Side-chain swaps in a minibinder for a CAP-Gly linker protein

The target is CAP-Gly domain-containing linker protein 4-like from Sinocyclocheilus rhinocerous, possibly a single domain of it.

Target sequence: MLINTRTIHNFFRICKNLIGCGVNDRDGLTDMTLLHYCCKAGAPGIGDAESAASFARQLLSLGAEPSLRSRWTNMNALHYAAYFDVPPLIRVVLQASQPGEVDATCSDFDFGTALHIAASNLCTSAVKCLLELGANPAFRVCDFLYGY

Starting binder: GIEEILARMRNVRKQLREVKKELKKAIKELKASGDSEEIRKKIFALRMRRRRLGIELAMLEIELLMERAKSQ

Predicted starting complex, target first:
């Protein structure tokens, strides 16, 4: 486990040193925010999901914008949390998101929603979590039509 | 170092592009020929490989960020 409960604060201190102290500052290389990196750090096999979710909650309370998109994949925080199968992050991010953001699309997955991303990436827990939180189930039926 | 991480990431991104291409082709075959267990199994395997490669890339991205931060 690369990022755990003991090392997560050091990881984010390092991120702030590289990216900047503003809660929505962008990595010059990836255009990713701290919130985006947090979603990757919570992924199974990389880090601890609950520790990442706790830090994400802090960032969001400080004004982190969950809708901002990264440079290469055009993914927002919800898309990353779905891609990496991290329900605690899905819940935290959606609590801070505007209505309708649950169904926001991503160009990297042929305009798929977070539900399409999770389903296509075989993320059963993320699929269940997204449906419980109001994701449109009709997008799941379209997997074959959208190339997932 | 940084250059080794970047080289590794380029390799993983190449593999992701190849898997995406194969997956698009397999889905097109499924659509054209109707539902087939063999094509569904192929699609499942490709999605599992894409998932594994995605985690590997994310690990490398975090390692790259940490290595970049050391040069401050």
């Amino acid at each position: 486990m690369l990022i755990n409960t003991r090392t997560i604060h050091n990881f984010f201190r390092i991120c702030k040193n590289l990216i900047g102290c503003g809660v929505n500052d962008r990595d010059g290389l990836t255009d990713m925010t701290l919130l985006h990196y947090c979603c990757k750090a919570g992924a199974p096999g990389i880090g601890d999901a609950e520790s990442a979710a706790s830090f994400a909650r802090q960032l969001l309370s400080l004004g982190a914008e969950p809708s901002l998109r990264s440079r290469w994949t055009n993914m927002n925080a919800l898309h990353y949390a779905a891609y990496f199968d991290v329900p605690p992050l899905i819940r935290v991010v959606l609590q801070a998101s505007q209505p309708g953001e649950v169904d926001a699309t991503c160009s990297d997955f042929d305009f798929g929603t977070a539900l399409h991303i999770a389903a296509s990436n075989l993320c059963t827990s993320a699929v269940k979590c997204l449906l419980e939180l109001g994701a449109n189930p009709a997008f799941r039926v379209c997997d074959f039509l959208y190339g997932y | 170092g940084i250059e080794e991480i970047l080289a590794r990431m380029r390799n993983v991104r190449k593999q992701l592009r190849e898997v995406k291409k194969e997956l698009k082709k397999a889905i097109k075959e499924l659509k054209a020929s109707g539902d087939s267990e063999e094509i569904r199994k192929k699609i499942f395997a490709l999605r599992m490989r894409r998932r594994r490669l995605g985690i590997e890339l994310a690990m490398l991205e975090i390692e790259l960020l940490m290595e970049r931060a050391k040069s401050q």

Nothing here is measured: every structure and outcome comes from a structure prediction model.

1. Problem: The starting binder is our first template, the running best against which swaps are judged. In its second helix, home to every swap unless noted, F44 rests on target L122 and E63 grazes target L2. Would F44I+E63P be a gain or a loss for binding? Solution: A large predicted loss. I44 hardly reaches target L122, P63 makes no lasting contact, and binder M48 also leaves that leucine. Proline probably disturbs the helix, though the smaller side chain at 44 may contribute.

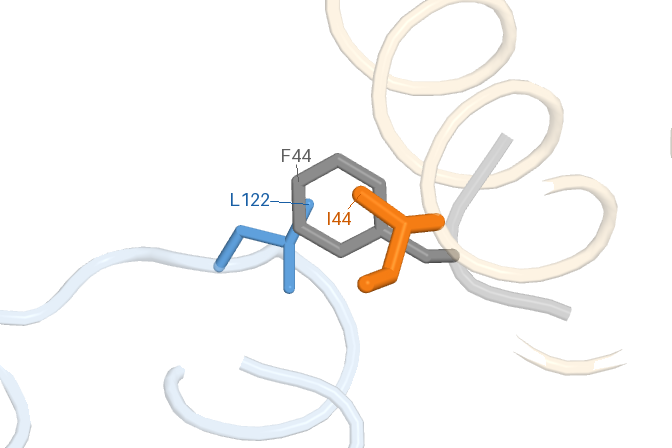
F44I beside target L122, with the old side chain gray, the new one orange and target residues blue. Throughout, dashed lines are the polar contacts of just the one model drawn; the text goes by what most predictions agree on, which may be fewer bonds.

2. Problem: Binder R51 forms a salt bridge with target D85 and contacts N121 and L122. Binder I55 touches target I46 and F84, and binder L65 touches target C15, L18 and Y37. Should we expect R51K+I55K+L65F to bind better or worse? Solution: Better, by prediction, and it becomes the template. K51 keeps target N121, K55 hydrogen-bonds to the target's P44 backbone, and F65 adds target F11, I14 and L34. The ring plausibly fills this hydrophobic pocket more fully, but no swap earns the credit alone.

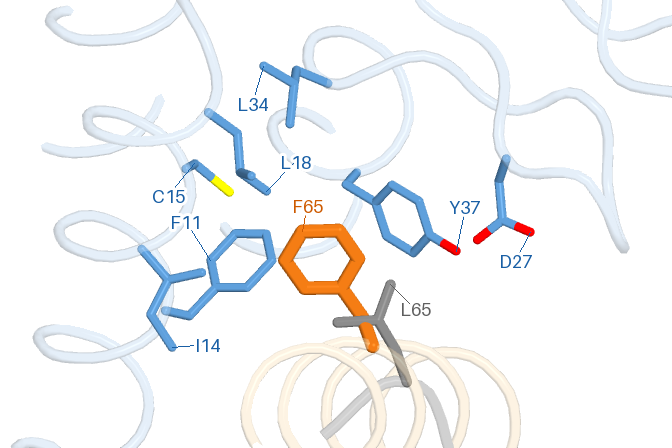
L65F among target F11, I14, C15, L18, L34 and Y37.

3. Problem: Binder K55 bonds to target P44, binder E61 pairs with target K40, and binder F65 fills the pocket. Can you tell whether K55R+E61R+F65H holds more tightly or loosely? Solution: Far more loosely, the model predicts, and it finds no reliable placement for the binder. Putting a positive charge opposite target K40 and a polar ring in a greasy pocket are both plausible causes.

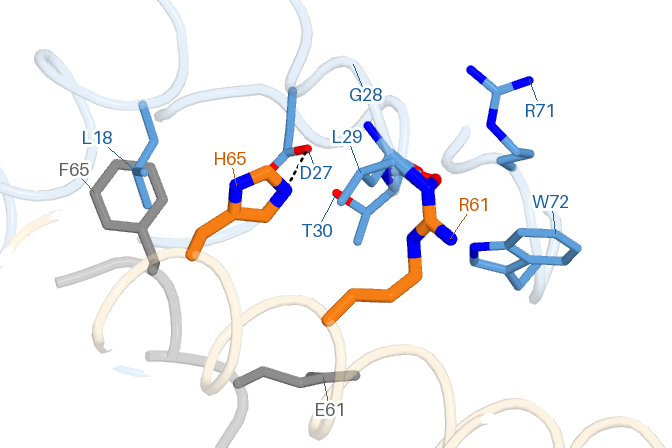
F65H and E61R, with target L18, D27, L29 and W72.

4. Problem: Binder K20, in the first helix, pairs with target D108. Binder M59 touches target L2, I3 and I46, and binder E61 pairs with target K40. Does K20R+M59F+E61D do anything to binding? Solution: Yes, predicted binding weakens greatly. R20 loses its partner and F59 keeps only target I46. D61 retains the salt bridge, but binder A58 and I62 lose contact with target K40 and A41, respectively. The right charge at 61 may not suffice without glutamate's reach.

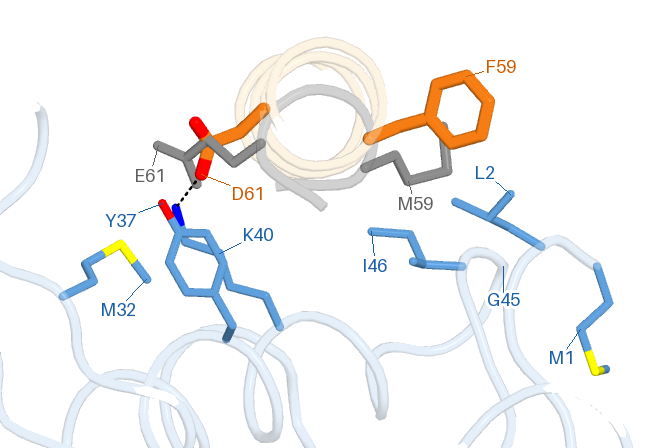
M59F and E61D, with target L2, K40 and I46.

5. Problem: Binder K41 has no stable partner, binder R47 leans on target L122, and binder M59 touches target L2, I3 and I46. Is K41Q+R47I+M59Q a gain or a loss? Solution: Neither in the prediction, so the template stays. I47 touches target N121 and L122, while Q59 keeps target I3 and I46. Binder R50 trades a hydrogen bond to target S120 for one to N121. These exchanges seem roughly even.

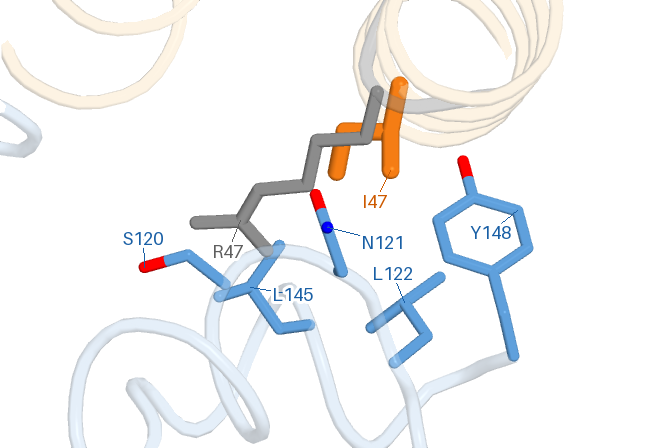
R47I near target S120, N121 and L122.

6. Problem: Binder R40 skims target Y148, binder F65 occupies the pocket, and binder M66 lies against target T7, N10, F11 and I14. If you order R40M+F65L+M66L, should you expect better or worse binding? Solution: Much worse; predicted binding drops sharply. M40 finds no partner, L65 keeps only target C15, L18 and Y37, and L66 only target F11 and I14. Thinning the packing at neighboring positions together may explain it.

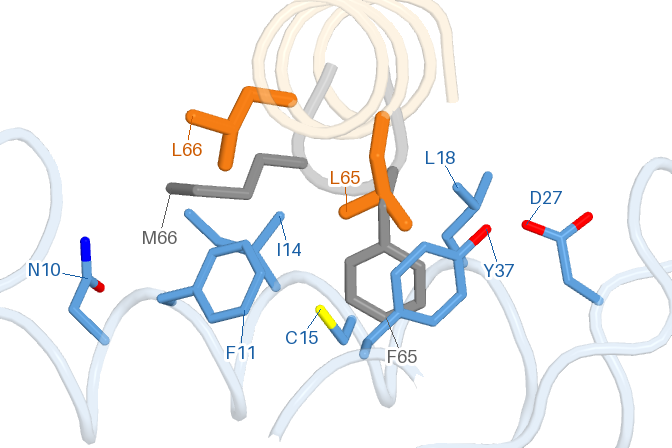
F65L and M66L, with target N10, F11, I14, L18 and Y37.

7. Problem: Binder R50 touches target F109 and hydrogen-bonds to S120. Binder K55 bonds to target P44 and touches F84. Would you say R50Q+K55M binds more tightly or loosely? Solution: Much more loosely, as modelled. The binder shifts, with Q50 bonding to the target's F109 backbone and M55 moving to target Y83. Binder K20 loses target D108, and binder F44 and R47 leave target L122. The original polar contacts probably help set the binder's position.

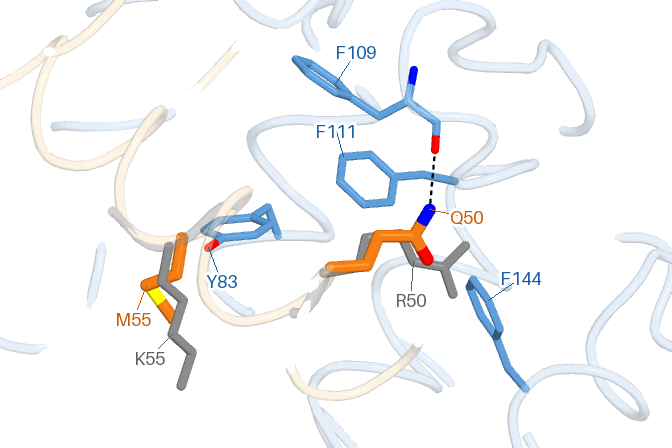
R50Q and K55M near target Y83 and F109, with the old binder laid onto the new pose.

8. Problem: Binder R47 rests on target L122, and binder L64 only brushes target L29. Does R47I+L64Y affect binding? Solution: Yes, it strengthens predicted binding and becomes the template. I47 touches target N121 and L122. Y64 lies against target D27 and L29 and hydrogen-bonds to D27. Since R47I was part of a neutral set in trial 5, tyrosine is the likelier contributor, offering both a broad ring and a hydroxyl.

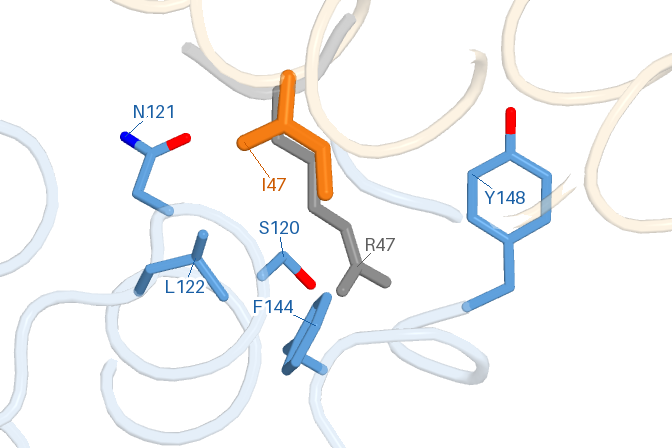
R47I beside target S120, N121, L122 and F144.

9. Problem: Binder K55 bonds to the target's P44 backbone and touches target I46, while binder M59 touches target I3 and I46. Would K55I+M59E bring a gain or a loss? Solution: Neither is predicted, and the template stays. I55 gives up the hydrogen bond but lies against target I46 and F84. E59 adds target L2 and a bond to the I3 backbone. These new contacts may offset the loss.

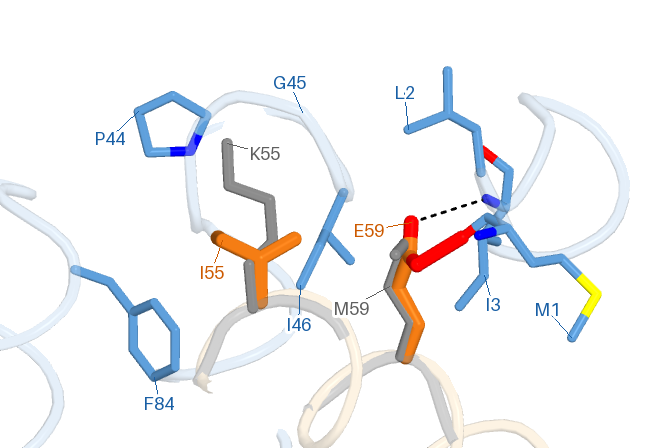
M59E and K55I, with target L2, I3, P44, I46 and F84.

10. Problem: Binder M48 just grazes target L122, and binder F65 spans the pocket. Is M48Q+F65V likely to bind better or worse? Solution: Predicted binding is about the same, so the template stays. Q48 remains marginal, and V65 keeps only target F11 and Y37. The contacts do not explain why losing so much packing costs so little, but a ring at 65 is evidently dispensable in this setting.

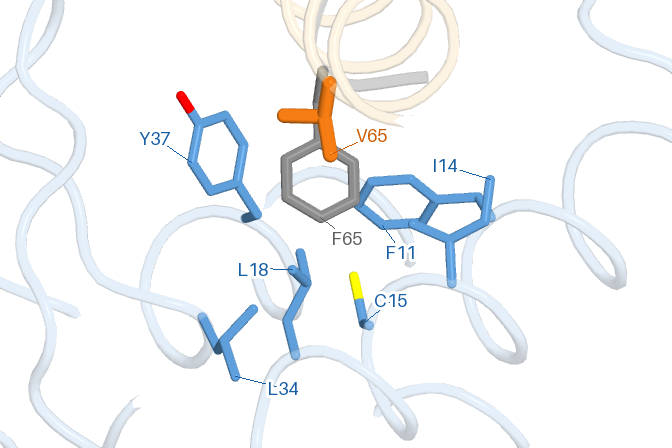
F65V among target F11, I14, L18, L34 and Y37.

11. Problem: Binder K20 pairs with target D108, binder M59 touches target I3 and I46, and binder M66 touches target N10, F11 and I14. Can you judge whether K20R+M59E+M66I holds more tightly or loosely? Solution: Neither; it is expected to bind about as well, and the template stays. R20 keeps the salt bridge, E59 adds target L2, and I66 exchanges target N10 for T7. Preserving charge at 20 and hydrophobicity at 66 seems sufficient here.

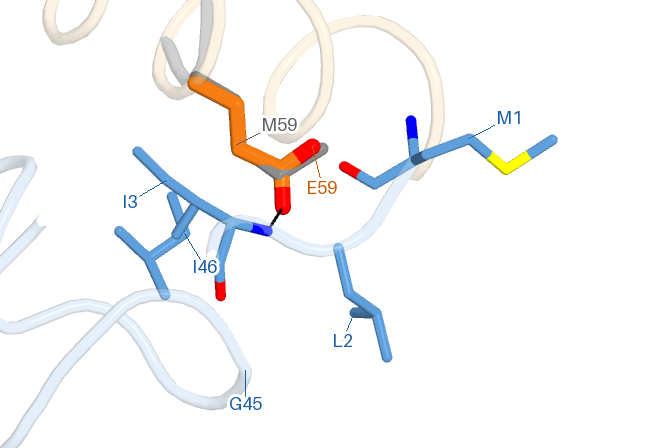
M59E near target L2, I3 and I46.

12. Problem: Binder I47 touches target N121 and L122, binder M59 touches target I3 and I46, and binder F65 sits in the pocket. Does I47R+M59R+F65L change binding? Solution: Yes, the model has it weakening, and the binder shifts. R47 and R59 bond to the backbones of target F144 and G45, respectively, while L65 keeps target F11, L18 and Y37. Binder R50 and K51 lose their bonds to target N121. Because valine was tolerated at 65, the rearrangement may matter more than the missing ring.

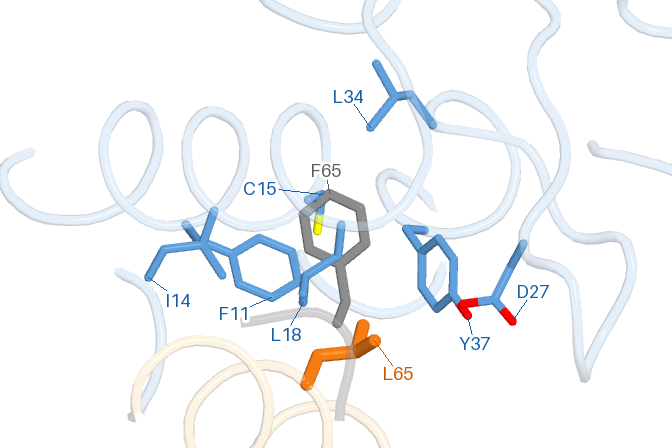
F65L among target F11, I14, L18, L34 and Y37.

13. Problem: Binder E61 contacts target M32 and K40, binder I62 sits against target F11, K40 and A41, and binder F65 fills the pocket. Is E61K+I62V+F65Y a gain or a loss? Solution: A large computed loss, with no dependable binding arrangement. Lysine could repel target K40, valine could leave a gap, and tyrosine could bury an unpaired hydroxyl. The trial cannot separate these possibilities.

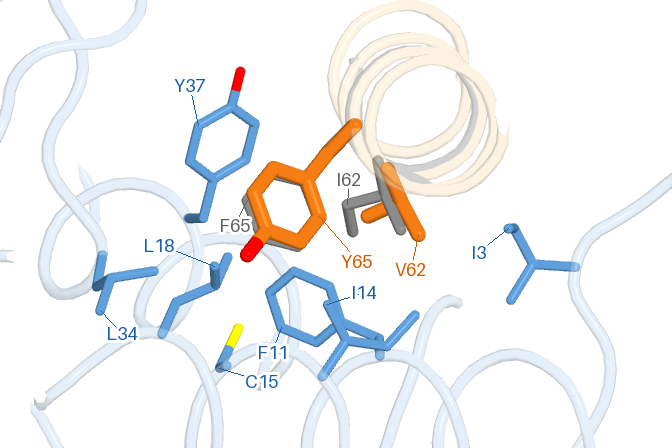
F65Y and I62V near target F11, L34 and Y37, with the variant laid onto the earlier design's pose.

14. Problem: Binder I43 has no regular target contact, while binder E61 and I62 both meet target K40. Before ordering I43V+E61L+I62L, would you expect better or worse binding? Solution: Far worse is the prediction, and the binder's placement is again uncertain. Leucine at 61 cannot form the salt bridge, a likely cost, and altered branching at 62 may also spoil the fit.

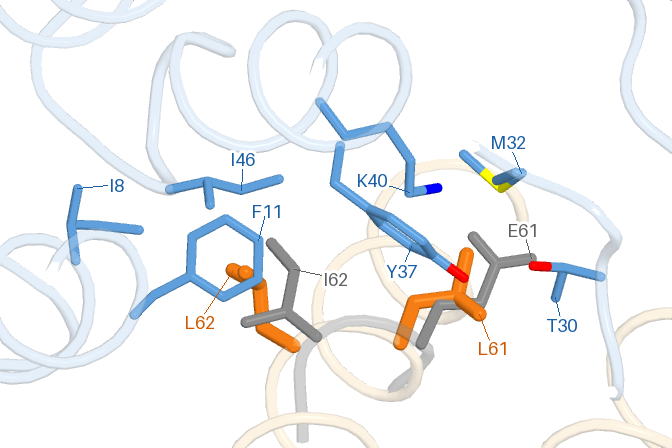
I62L and E61L, with target F11, M32, Y37 and K40.

15. Problem: Binder L6, in the first helix, brushes target L29, and binder F65 occupies the pocket. Would you expect L6S+F65K to hold more tightly or loosely? Solution: Far more loosely in the model. S6 loses contact, while K65 touches target C15, L18 and Y37 and pairs with D27. The new salt bridge apparently cannot pay for a charge beside the hydrophobic pocket, although serine may also loosen the binder's fold.

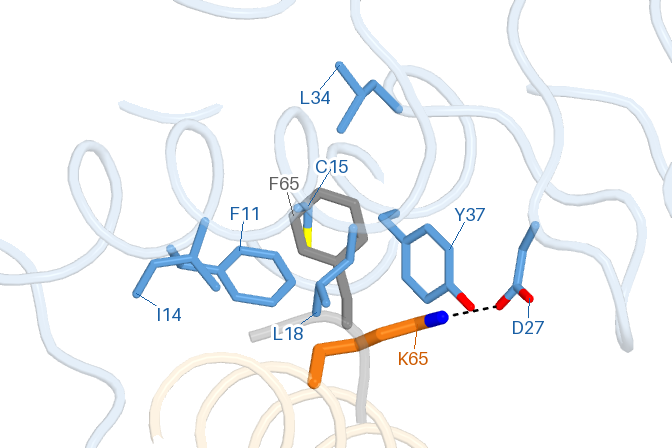
F65K with target C15, L18, D27 and Y37.

16. Problem: Binder R40 has no lasting partner, binder F44 rests on target L122, and binder F65 fills the pocket. Does R40K+F44L+F65G make any difference? Solution: Yes, predicted binding falls steeply. The new lysine stays unengaged, L44 scarcely reaches target L122, and G65 leaves the pocket empty. Packing thins at both ends of the interface, and glycine may destabilize the helix too.

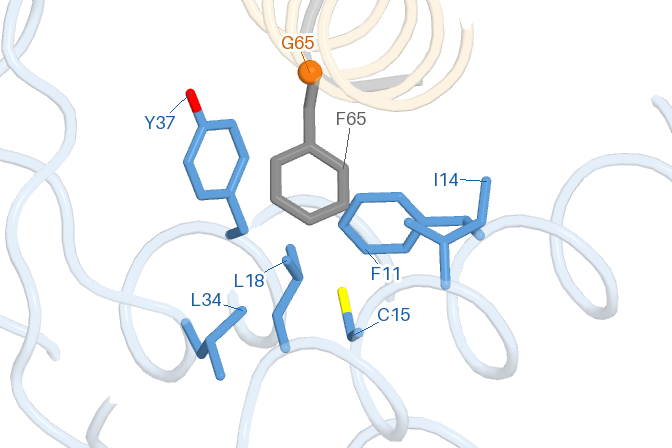
F65G facing target F11, I14, L18, L34 and Y37.

17. Problem: Binder K51 bonds to the target's N121 backbone, binder G54 skims target Y83 and F84, and binder Y64 engages target D27 and L29. Would K51R+G54A+Y64M be a gain or a loss? Solution: A predicted loss. R51 preserves the bond and A54 touches target Y83, but M64 has no stable contact. Losing tyrosine's interactions is a likely cause, consistent with trial 8, though alanine may share the blame.

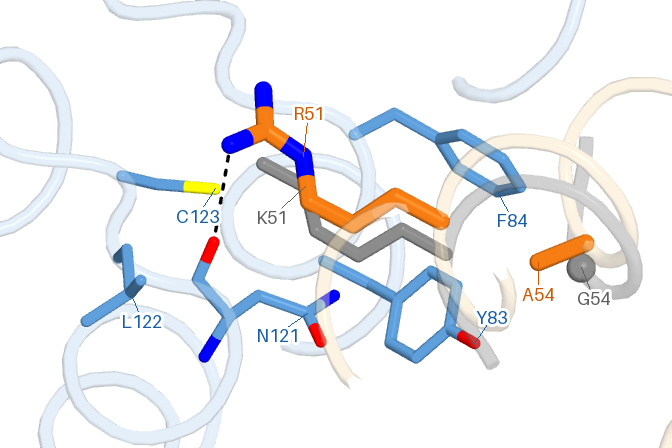
K51R and G54A, with target Y83, F84 and N121.

18. Problem: Binder I27, in the first helix, has no consistent target contact, and binder G54 lies close to target Y83 and F84. Should I27V+G54Y bind better or worse? Solution: Worse; modelled binding drops. V27 remains unengaged, while Y54 touches target Y83 and hydrogen-bonds to D108. These added contacts do not explain the decline. Perhaps glycine lets the helix sit closer, since both replacements at 54 accompany losses.

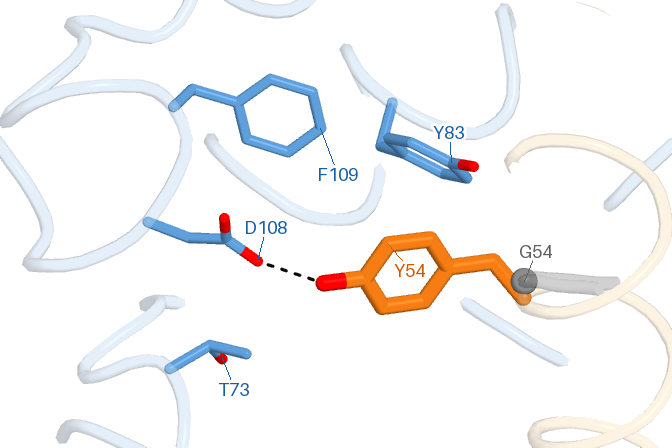
G54Y near target Y83, D108 and F109.

The best design comes from trial 8 and carries R47I+R51K+I55K+L64Y+L65F. It is predicted to bind far better than the starting binder, with a confidently modelled interface.

Final binder: GIEEILARMRNVRKQLREVKKELKKAIKELKASGDSEEIRKKIFALIMRRKRLGKELAMLEIEYFMERAKSQ

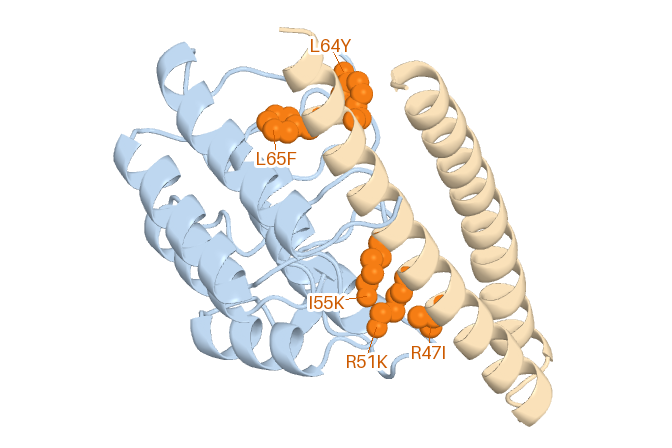
The final complex, with the target pale blue, the binder pale orange and the side chains that differ from the start as orange spheres.

The predictions favor a binder whose second helix combines hydrophobic packing with well-placed polar groups. Binder position 65 suits a nonpolar side chain in the pocket around target F11, L18 and Y37: phenylalanine covers it broadly, though valine is tolerated. Beside it, the favored binder residues are I62, methionine or isoleucine at 66, and Y64 reaching target D27 and L29. Binder E61 pairs with target K40, and every variant replacing it fares far worse.

Further along, the predictions favor binder F44 and I47 against target L122, R50 bonding to target S120 and N121, and glycine at 54. A positive side chain at binder position 20 complements target D108, while positions 48, 55 and 59 allow some variety.

Because swaps come in groups, these individual preferences remain inferences. The predictions argue against proline within the binding helix, smaller side chains at 44, a positive charge facing target K40, and polar residues or glycine at 65.